# Fitting a minibinder to TusB

This site on TusB, a sulfurtransferase complex subunit from Oceanospirillales, asks for several kinds of chemistry at once. A binder has to cover a helix with exposed nonpolar side chains, sit beside a cluster of acidic residues, and meet a loop and strand lined with polar groups.

Target sequence: MLHIINKSLTSSDALKRCLALTQPGAALLLIEDAVYNCIPNSPGYELLLQHSEAVSLYALTEDLEARGLERLVADPFQRVDYPGFVTLTEQHSKSLSWG

Starting binder, 75 residues: SAEEEFKALANRIKIGIEAIKNREADAPEVYASVKRAFKDFLIEFANSVSKKHLRKLKNLFTKFAKAYKKFEAQQ

A model of the two together, with the target as the first chain:
Amino acid sequence: MLHIINKSLTSSDALKRCLALTQPGAALLLIEDAVYNCIPNSPGYELLLQHSEAVSLYALTEDLEARGLERLVADPFQRVDYPGFVTLTEQHSKSLSWG
Amino acid sequence: SAEEEFKALANRIKIGIEAIKNREADAPEVYASVKRAFKDFLIEFANSVSKKHLRKLKNLFTKFAKAYKKFEAQQ
């Protein structure tokens, strides 16, 4: 399952709703304002770390660059470009969007 | 339909590649616009198109990004 999240934890409960339904082996892709959750000391970062052994965590490179965050993204988040986004959709038979 | 949206996006990427290769003055805006269209497509339709179509879009966008990188290097 690929989960696509476009809101920060401070602006929406989308991330919490997504994590409540997430199963081991899922991938979470953060896009748009949700990429702020990849940054150390953000509330979303701590929450996502608690799930990092069960799920793969990704952030869209373009949205990081648009916000000046590309050098601030910490492990365990992996960066993906648009071809990488396509690869994630191919690797997972279903995607859900959370906003 | 997802099939119609796939065809529209694939064509838009192909047109964008040509605009960049021809060094049209609006190439940066074309590139940004196509990237937004691709993101929106993946969010809404990735579950509704075949893996073959997704691979085709991936290959087209890779070609598009390479064309834009060459354009930037010449500016």
């Amino acid at each position: 399952m690929l989960h696509i999240i476009n809101k920060s934890l401070t602006s929406s409960d989308a991330l919490k709703r997504c994590l409540a339904l997430t199963q081991p082996g899922a991938a979470l892709l953060l896009i748009e304002d949700a990429v702020y959750n990849c940054i150390p000391n953000s509330p979303g970062y701590e929450l996502l770390l608690q799930h990092s052994e069960a799920v793969s965590l990704y952030a869209l490179t373009e949205d990081l660059e648009a916000r000046g965050l590309e050098r601030l993204v910490a492990d365990p988040f992996q960066r993906v470009d648009y071809p990488g986004f396509v690869t994630l959709t191919e690797q997972h038979s279903k995607s859900l969007s959370w906003g | 339909s997802a099939e119609e949206e796939f065809k529209a996006l694939a064509n838009r990427i192909k047109i964008g590649i040509e605009a960049i290769k021809n060094r049209e003055a609006d190439a940066p805006e074309v590139y940004a616009s196509v990237k937004r269209a691709f993101k929106d497509f993946l969010i809404e339709f990735a579950n509704s198109v075949s893996k073959k179509h997704l691979r085709k879009l991936k290959n087209l966008f890779t070609k598009f990004a390479k064309a834009y990188k060459k354009f930037e290097a010449q500016q």

Every structure and binding outcome here is predicted by computation, and none is measured.

At the start, binder helices 2 and 3 lay F38, L42, K58 and F61 over a patch formed by target Y82, P83, F85 and V86. Binder K35 and K39 pair with the target's acids, while binder N47 reaches target K94 and S95. Each step is compared with the current lead, the best design so far.

## The nonpolar patch and its surroundings

Does K58V weaken or strengthen binding to the target? It is predicted to weaken it, so lysine stays. In helix 3, K58 lies against target P83 and V86 and hydrogen-bonds to target T87. Valine keeps the packing and adds target Y82, but the bond disappears, and binder F38 and L42 lose target V86. So short a side chain may offer too little in return.

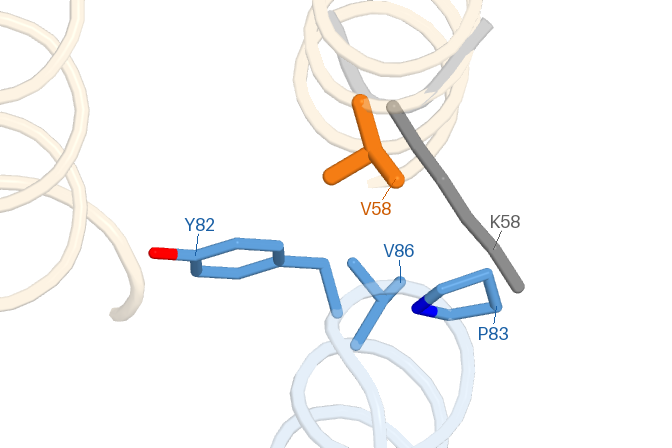
K58V near target Y82, P83 and V86, with the old binder overlaid on the new pose, the old side chain gray, the new one orange and target residues blue. Here and below, any dashes link polar atoms that lie close in one sampled model; the text follows the consensus of the predictions, so the two can differ.

Is F45D expected to raise or lower affinity? It is expected to raise it, and D45 enters the current lead. Neither phenylalanine nor aspartate makes a lasting target contact from this helix 2 position, so the contacts do not explain the gain.

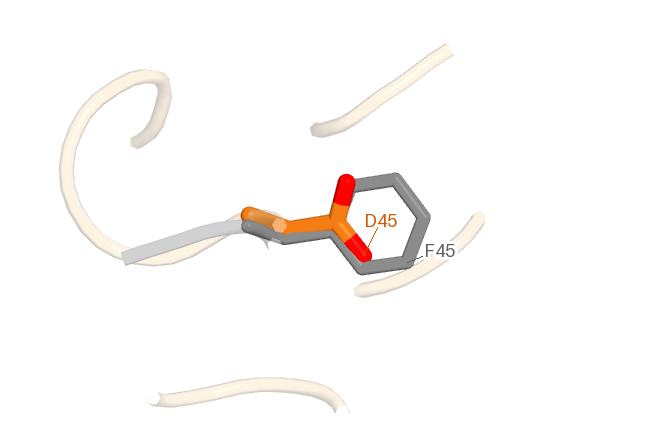
F45D, with no target residue near enough to draw.

Is the K58N variant worth synthesizing for tighter binding? No, it is predicted to bind worse. Asparagine still meets target P83 and V86 but misses the bond to T87, while binder L54 and F61 lose target E90 and P83, respectively. It probably lacks both lysine's reach and its long nonpolar stem.

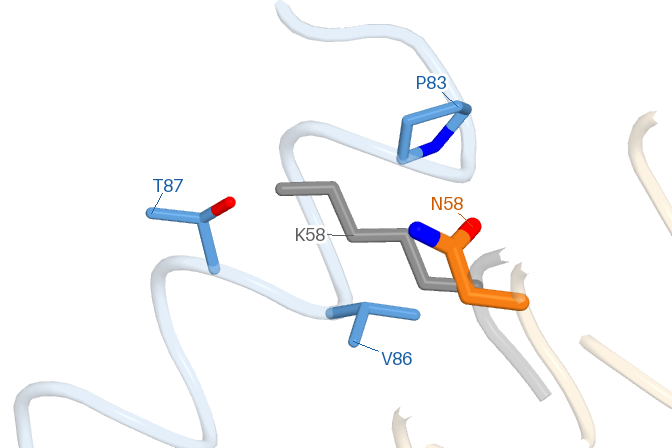
K58N beside target P83, V86 and T87.

Do F38L, K39L and N47D together weaken or strengthen binding? Neither: predicted binding is steady, and the current lead stands. L38 keeps the contacts with target Y82 and V86. L39 gives up salt bridges to target E32 and D63 and gains F85, while D47 keeps one of two hydrogen bonds to target S95. New links from binder Y31 to target E62 and binder R36 to target E32 may offset the losses.

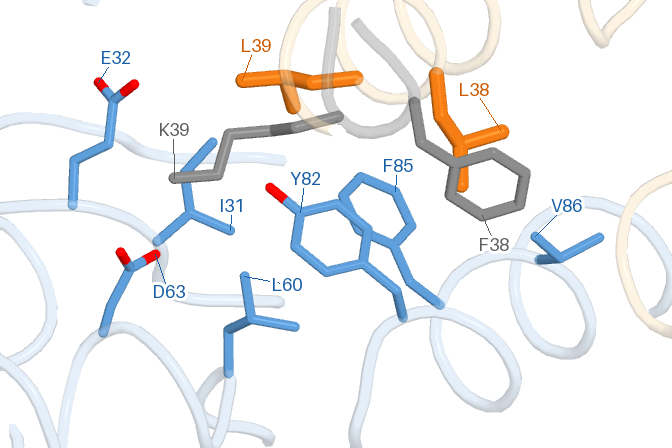
K39L and F38L among target I31, E32, L60, D63, Y82, F85 and V86.

## The loop and strand at the rim

Is N47Y expected to enhance or reduce affinity? It is expected to enhance it, and Y47 is carried forward. From helix 2, asparagine touches target K94 and hydrogen-bonds to S95. Tyrosine instead spreads across target T89 and H92 through S95, bonding to the backbone of T89 and H92. A broad ring with a polar tip seems to suit this rim, even though binder I43, A46 and L54 each lose a contact.

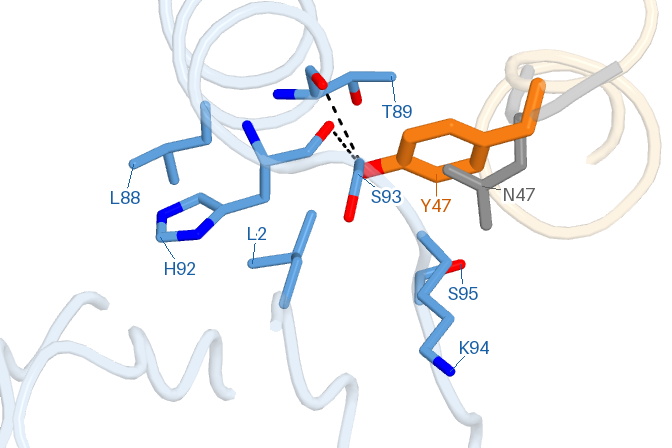
N47Y with target L2, L88, T89 and H92 through S95.

Is a variant with I15L, Y47N and A65V worth making for tighter binding? No, its predicted binding is worse. Binder positions 15 and 65, in helices 1 and 3, have no stable target contact before or after. N47 manages only contact with target K94 and a bond to the S95 backbone. Losing tyrosine's coverage is a plausible cause given the previous step, although three residues change at once here.

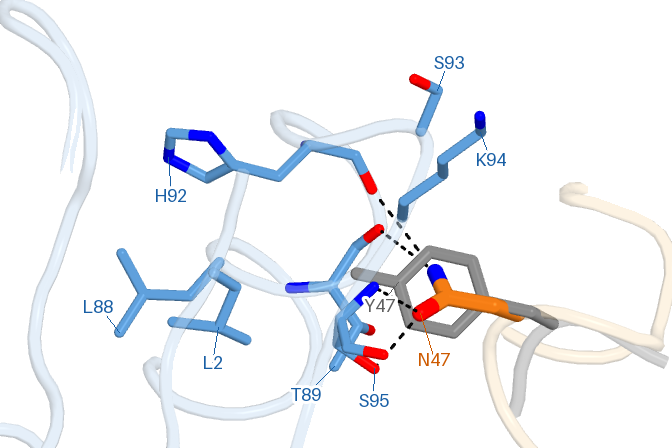
Y47N with target L2, L88, T89 and H92 through S95.

## Along the target helix

Does L42Y loosen or tighten binding? It loosens predicted binding greatly, and leucine stays. From helix 2, L42 rests on target F85 and V86, whereas tyrosine meets target I4, F85 and T89. The binder shifts, its Y47 loses both backbone hydrogen bonds, and its D40 approaches the like-charged target E32. The larger, more polar side chain probably cannot fit without displacing the helix.

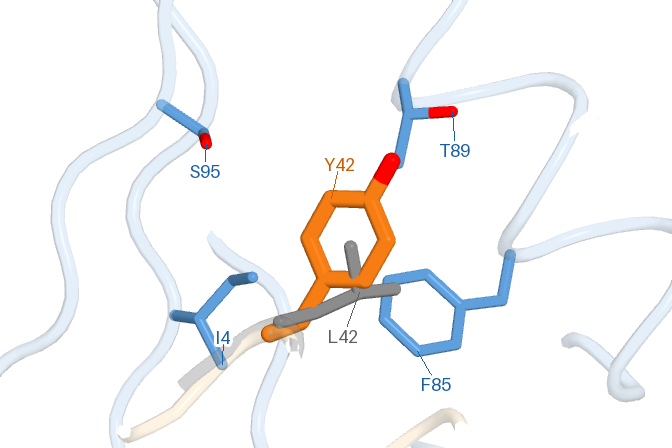
L42Y near target I4, F85, T89 and S95, with the old binder overlaid on the new pose.

Are E44N, K58I and E72K together expected to raise or lower affinity? They are expected to lower it sharply, and none is kept. Binder positions 44 and 72 hold no lasting target contact in either form. I58 retains target P83 and V86 without the bond to T87, while binder F38 and F61 lose target V86 and P83, respectively. These contacts do not single out a cause for so large a drop.

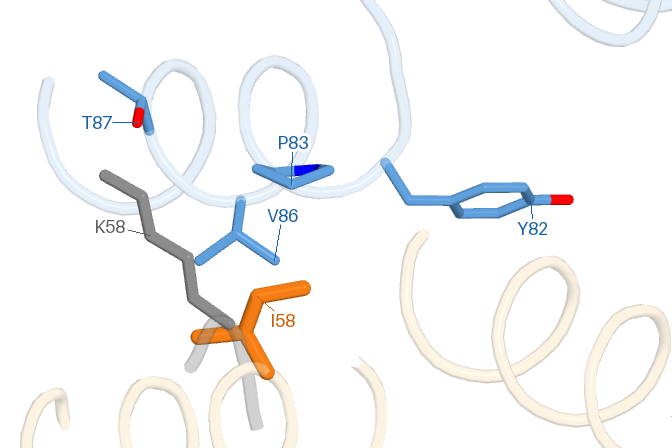
K58I beside target Y82, P83, V86 and T87.

Is A46M worth synthesizing if the goal is tighter binding? No, it is predicted to bind far worse. This helix 2 alanine only grazes target T89. Methionine settles against that threonine, but neighboring binder Y47 loses its packing with target H92. The added bulk may crowd the rim where the tyrosine sits.

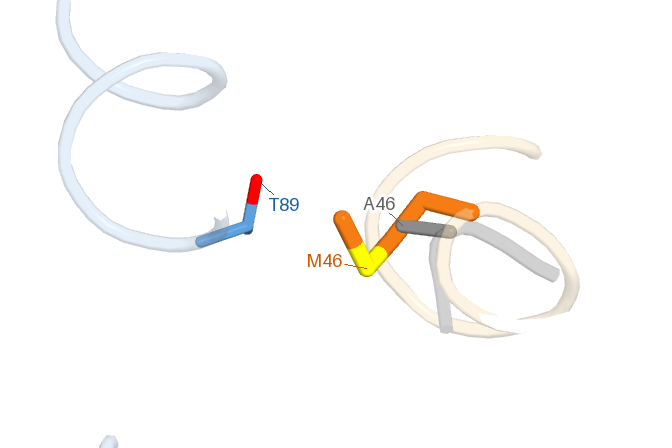
A46M next to target T89.

## Target Y82 and the nearby acids

Do E3Q, K14E and K35E together weaken or strengthen binding? They are predicted to strengthen it, and all three join the current lead. Binder positions 3 and 14, in helix 1, make no persistent target contact. In helix 2, K35 forms a salt bridge with target E62 and leans on Y82. E35 gives up the bridge and adds a hydrogen bond to target Y82, despite lying near negatively charged target D63. That bond may help, but no single replacement can take the credit.

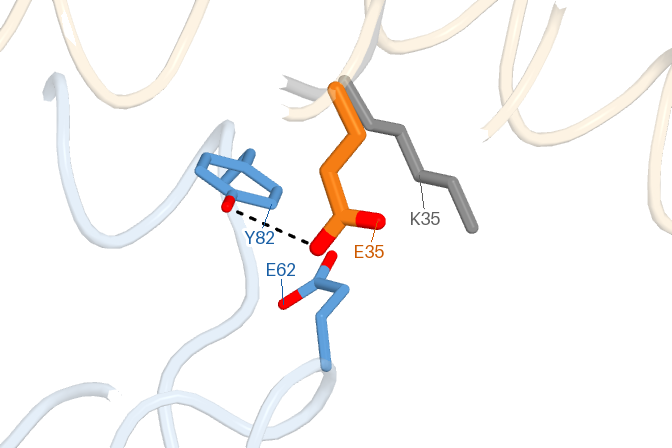
K35E with target E62 and Y82.

Is A65V alone expected to enhance or reduce affinity? It is expected to do neither, so alanine stays. Neither residue engages the target from this helix 3 position. Elsewhere, binder L54 gains target V86 and T89, perhaps balancing the loss of binder F38's contact with V86 and binder K58's bond to target T87.

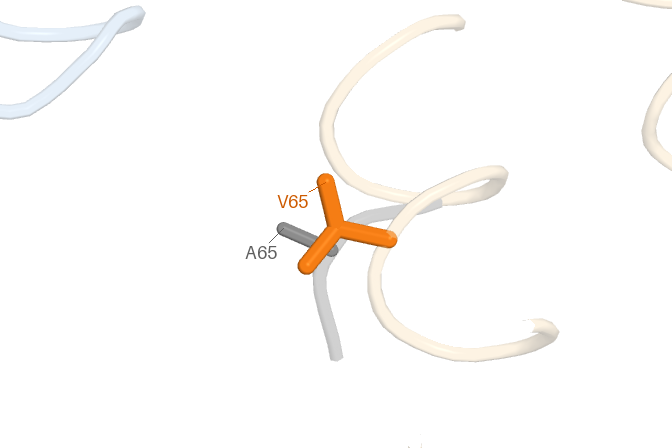
A65V, with no target residue close enough to show.

Is F61H worth making for tighter binding? No, its computed binding is far worse. Both rings reach target Y82 from helix 3, but with histidine, binder E35 loses its bond to Y82 and binder I43 leaves target I4. Histidine is smaller and more polar than phenylalanine, and probably covers this nonpolar surface less well.

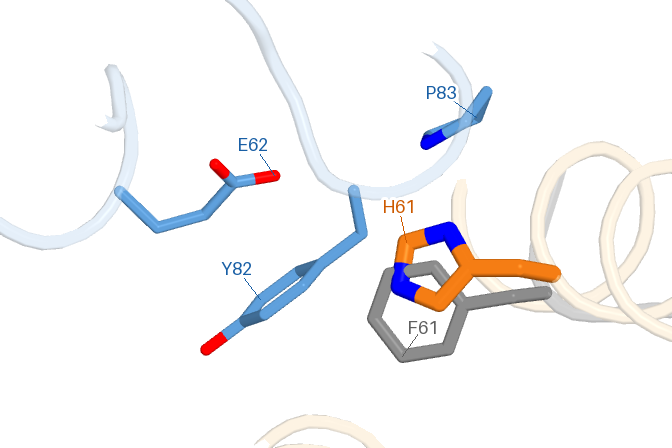
F61H near target E62, Y82 and P83.

## Across the patch and its margins

Does K58I by itself weaken or strengthen binding? Neither: modelled binding holds steady, and lysine stays. Isoleucine loses the bond to target T87 but touches Y82 as well as P83 and V86. Being larger than valine and less polar than asparagine, it may repay the lost bond through packing, although those replacements belong to earlier leads.

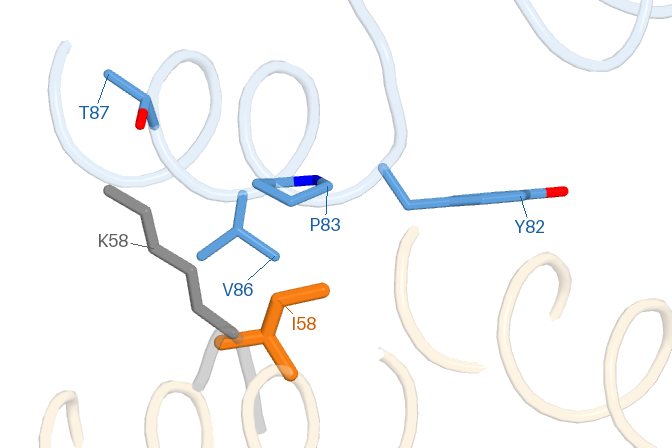
K58I with target Y82, P83, V86 and T87.

Is F38L alone expected to raise or lower affinity? Little change is expected, and the current lead keeps F38. Leucine holds on to target Y82 but loses V86, and binder E35 loses its bond to Y82. This helix 2 position appears to accept a nonpolar side chain without a ring.

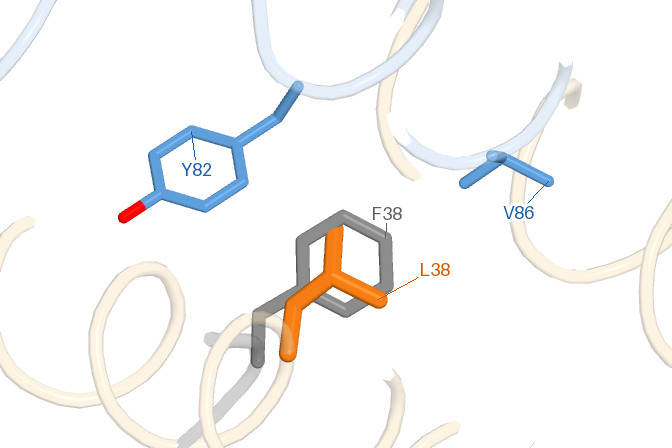
F38L beside target Y82 and V86.

Is E72K alone worth synthesizing for tighter binding? Probably not, as predicted binding looks unchanged. Neither charge finds a stable target partner from this helix 3 position. With K58I also neutral alone, the earlier sharp drop may reflect E44N, the combination, or the different lead that carries them.

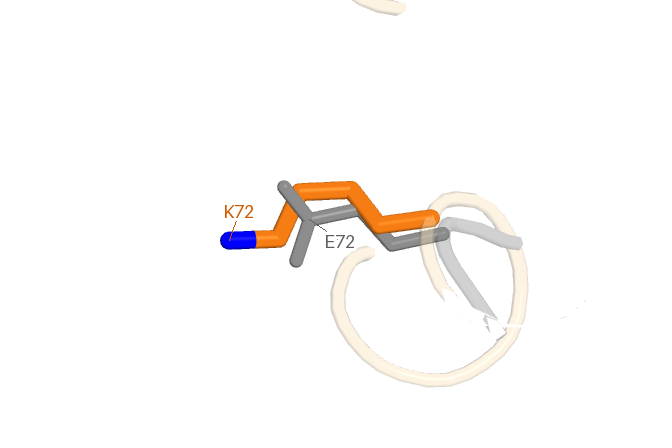
E72K, with no target residue within drawing range.

Does A46K weaken or strengthen binding? It is predicted to weaken it, so alanine stays. Where alanine just brushes target T89, lysine presses against it and hydrogen-bonds to target S95, while binder I43 loses target I4. As with methionine, the new contacts seem not to repay the cost of fitting a long side chain here.

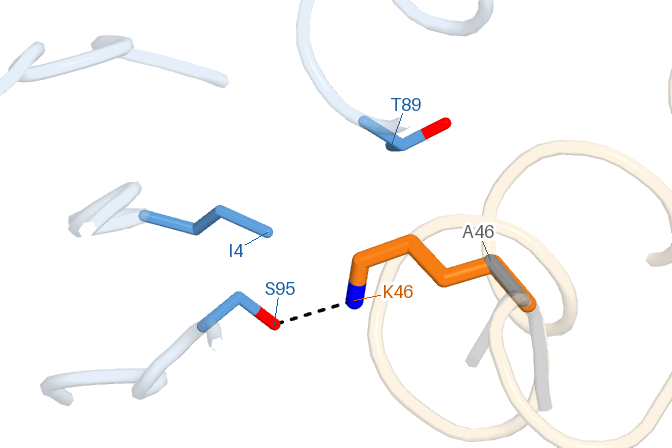
A46K near target I4, T89 and S95.

## What this target wants from a binder

The best design overall carries E3Q, K14E, K35E, F45D and N47Y. It is predicted to bind far better than the start, with a confidently modelled interface.

Final sequence: SAQEEFKALANRIEIGIEAIKNREADAPEVYASVERAFKDFLIEDAYSVSKKHLRKLKNLFTKFAKAYKKFEAQQ

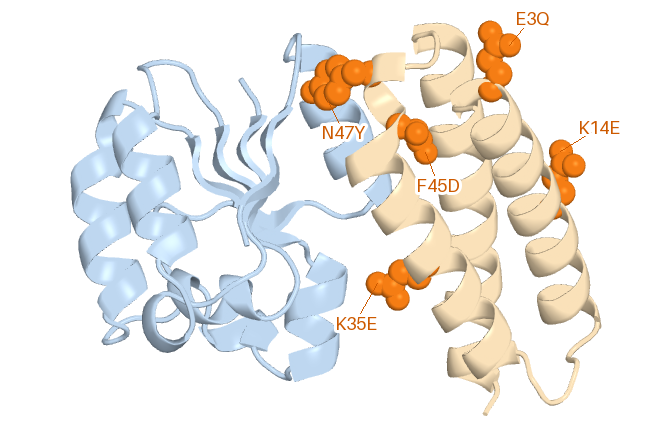
The whole final complex, with the target pale blue, the binder pale orange and side chains that differ from the start as orange spheres.

The predictions favor nonpolar cover for target Y82, F85 and V86: leucine at binder position 42, phenylalanine at 61, and either at 38. At the rim, they favor tyrosine at binder position 47, bonding to the target backbone, with a small alanine beside it at 46. Binder position 58 suits lysine and, in the final design, tolerates isoleucine.

Binder K39 pairs with target E32 and D63, and binder E35 bonds to target Y82, though neither position is tested alone. Aspartate is favored over phenylalanine at binder position 45 for reasons the contacts do not reveal.

In the binder, the predictions argue against tyrosine at 42, histidine at 61, valine or asparagine at 58, and long side chains at 46, even when they add contacts.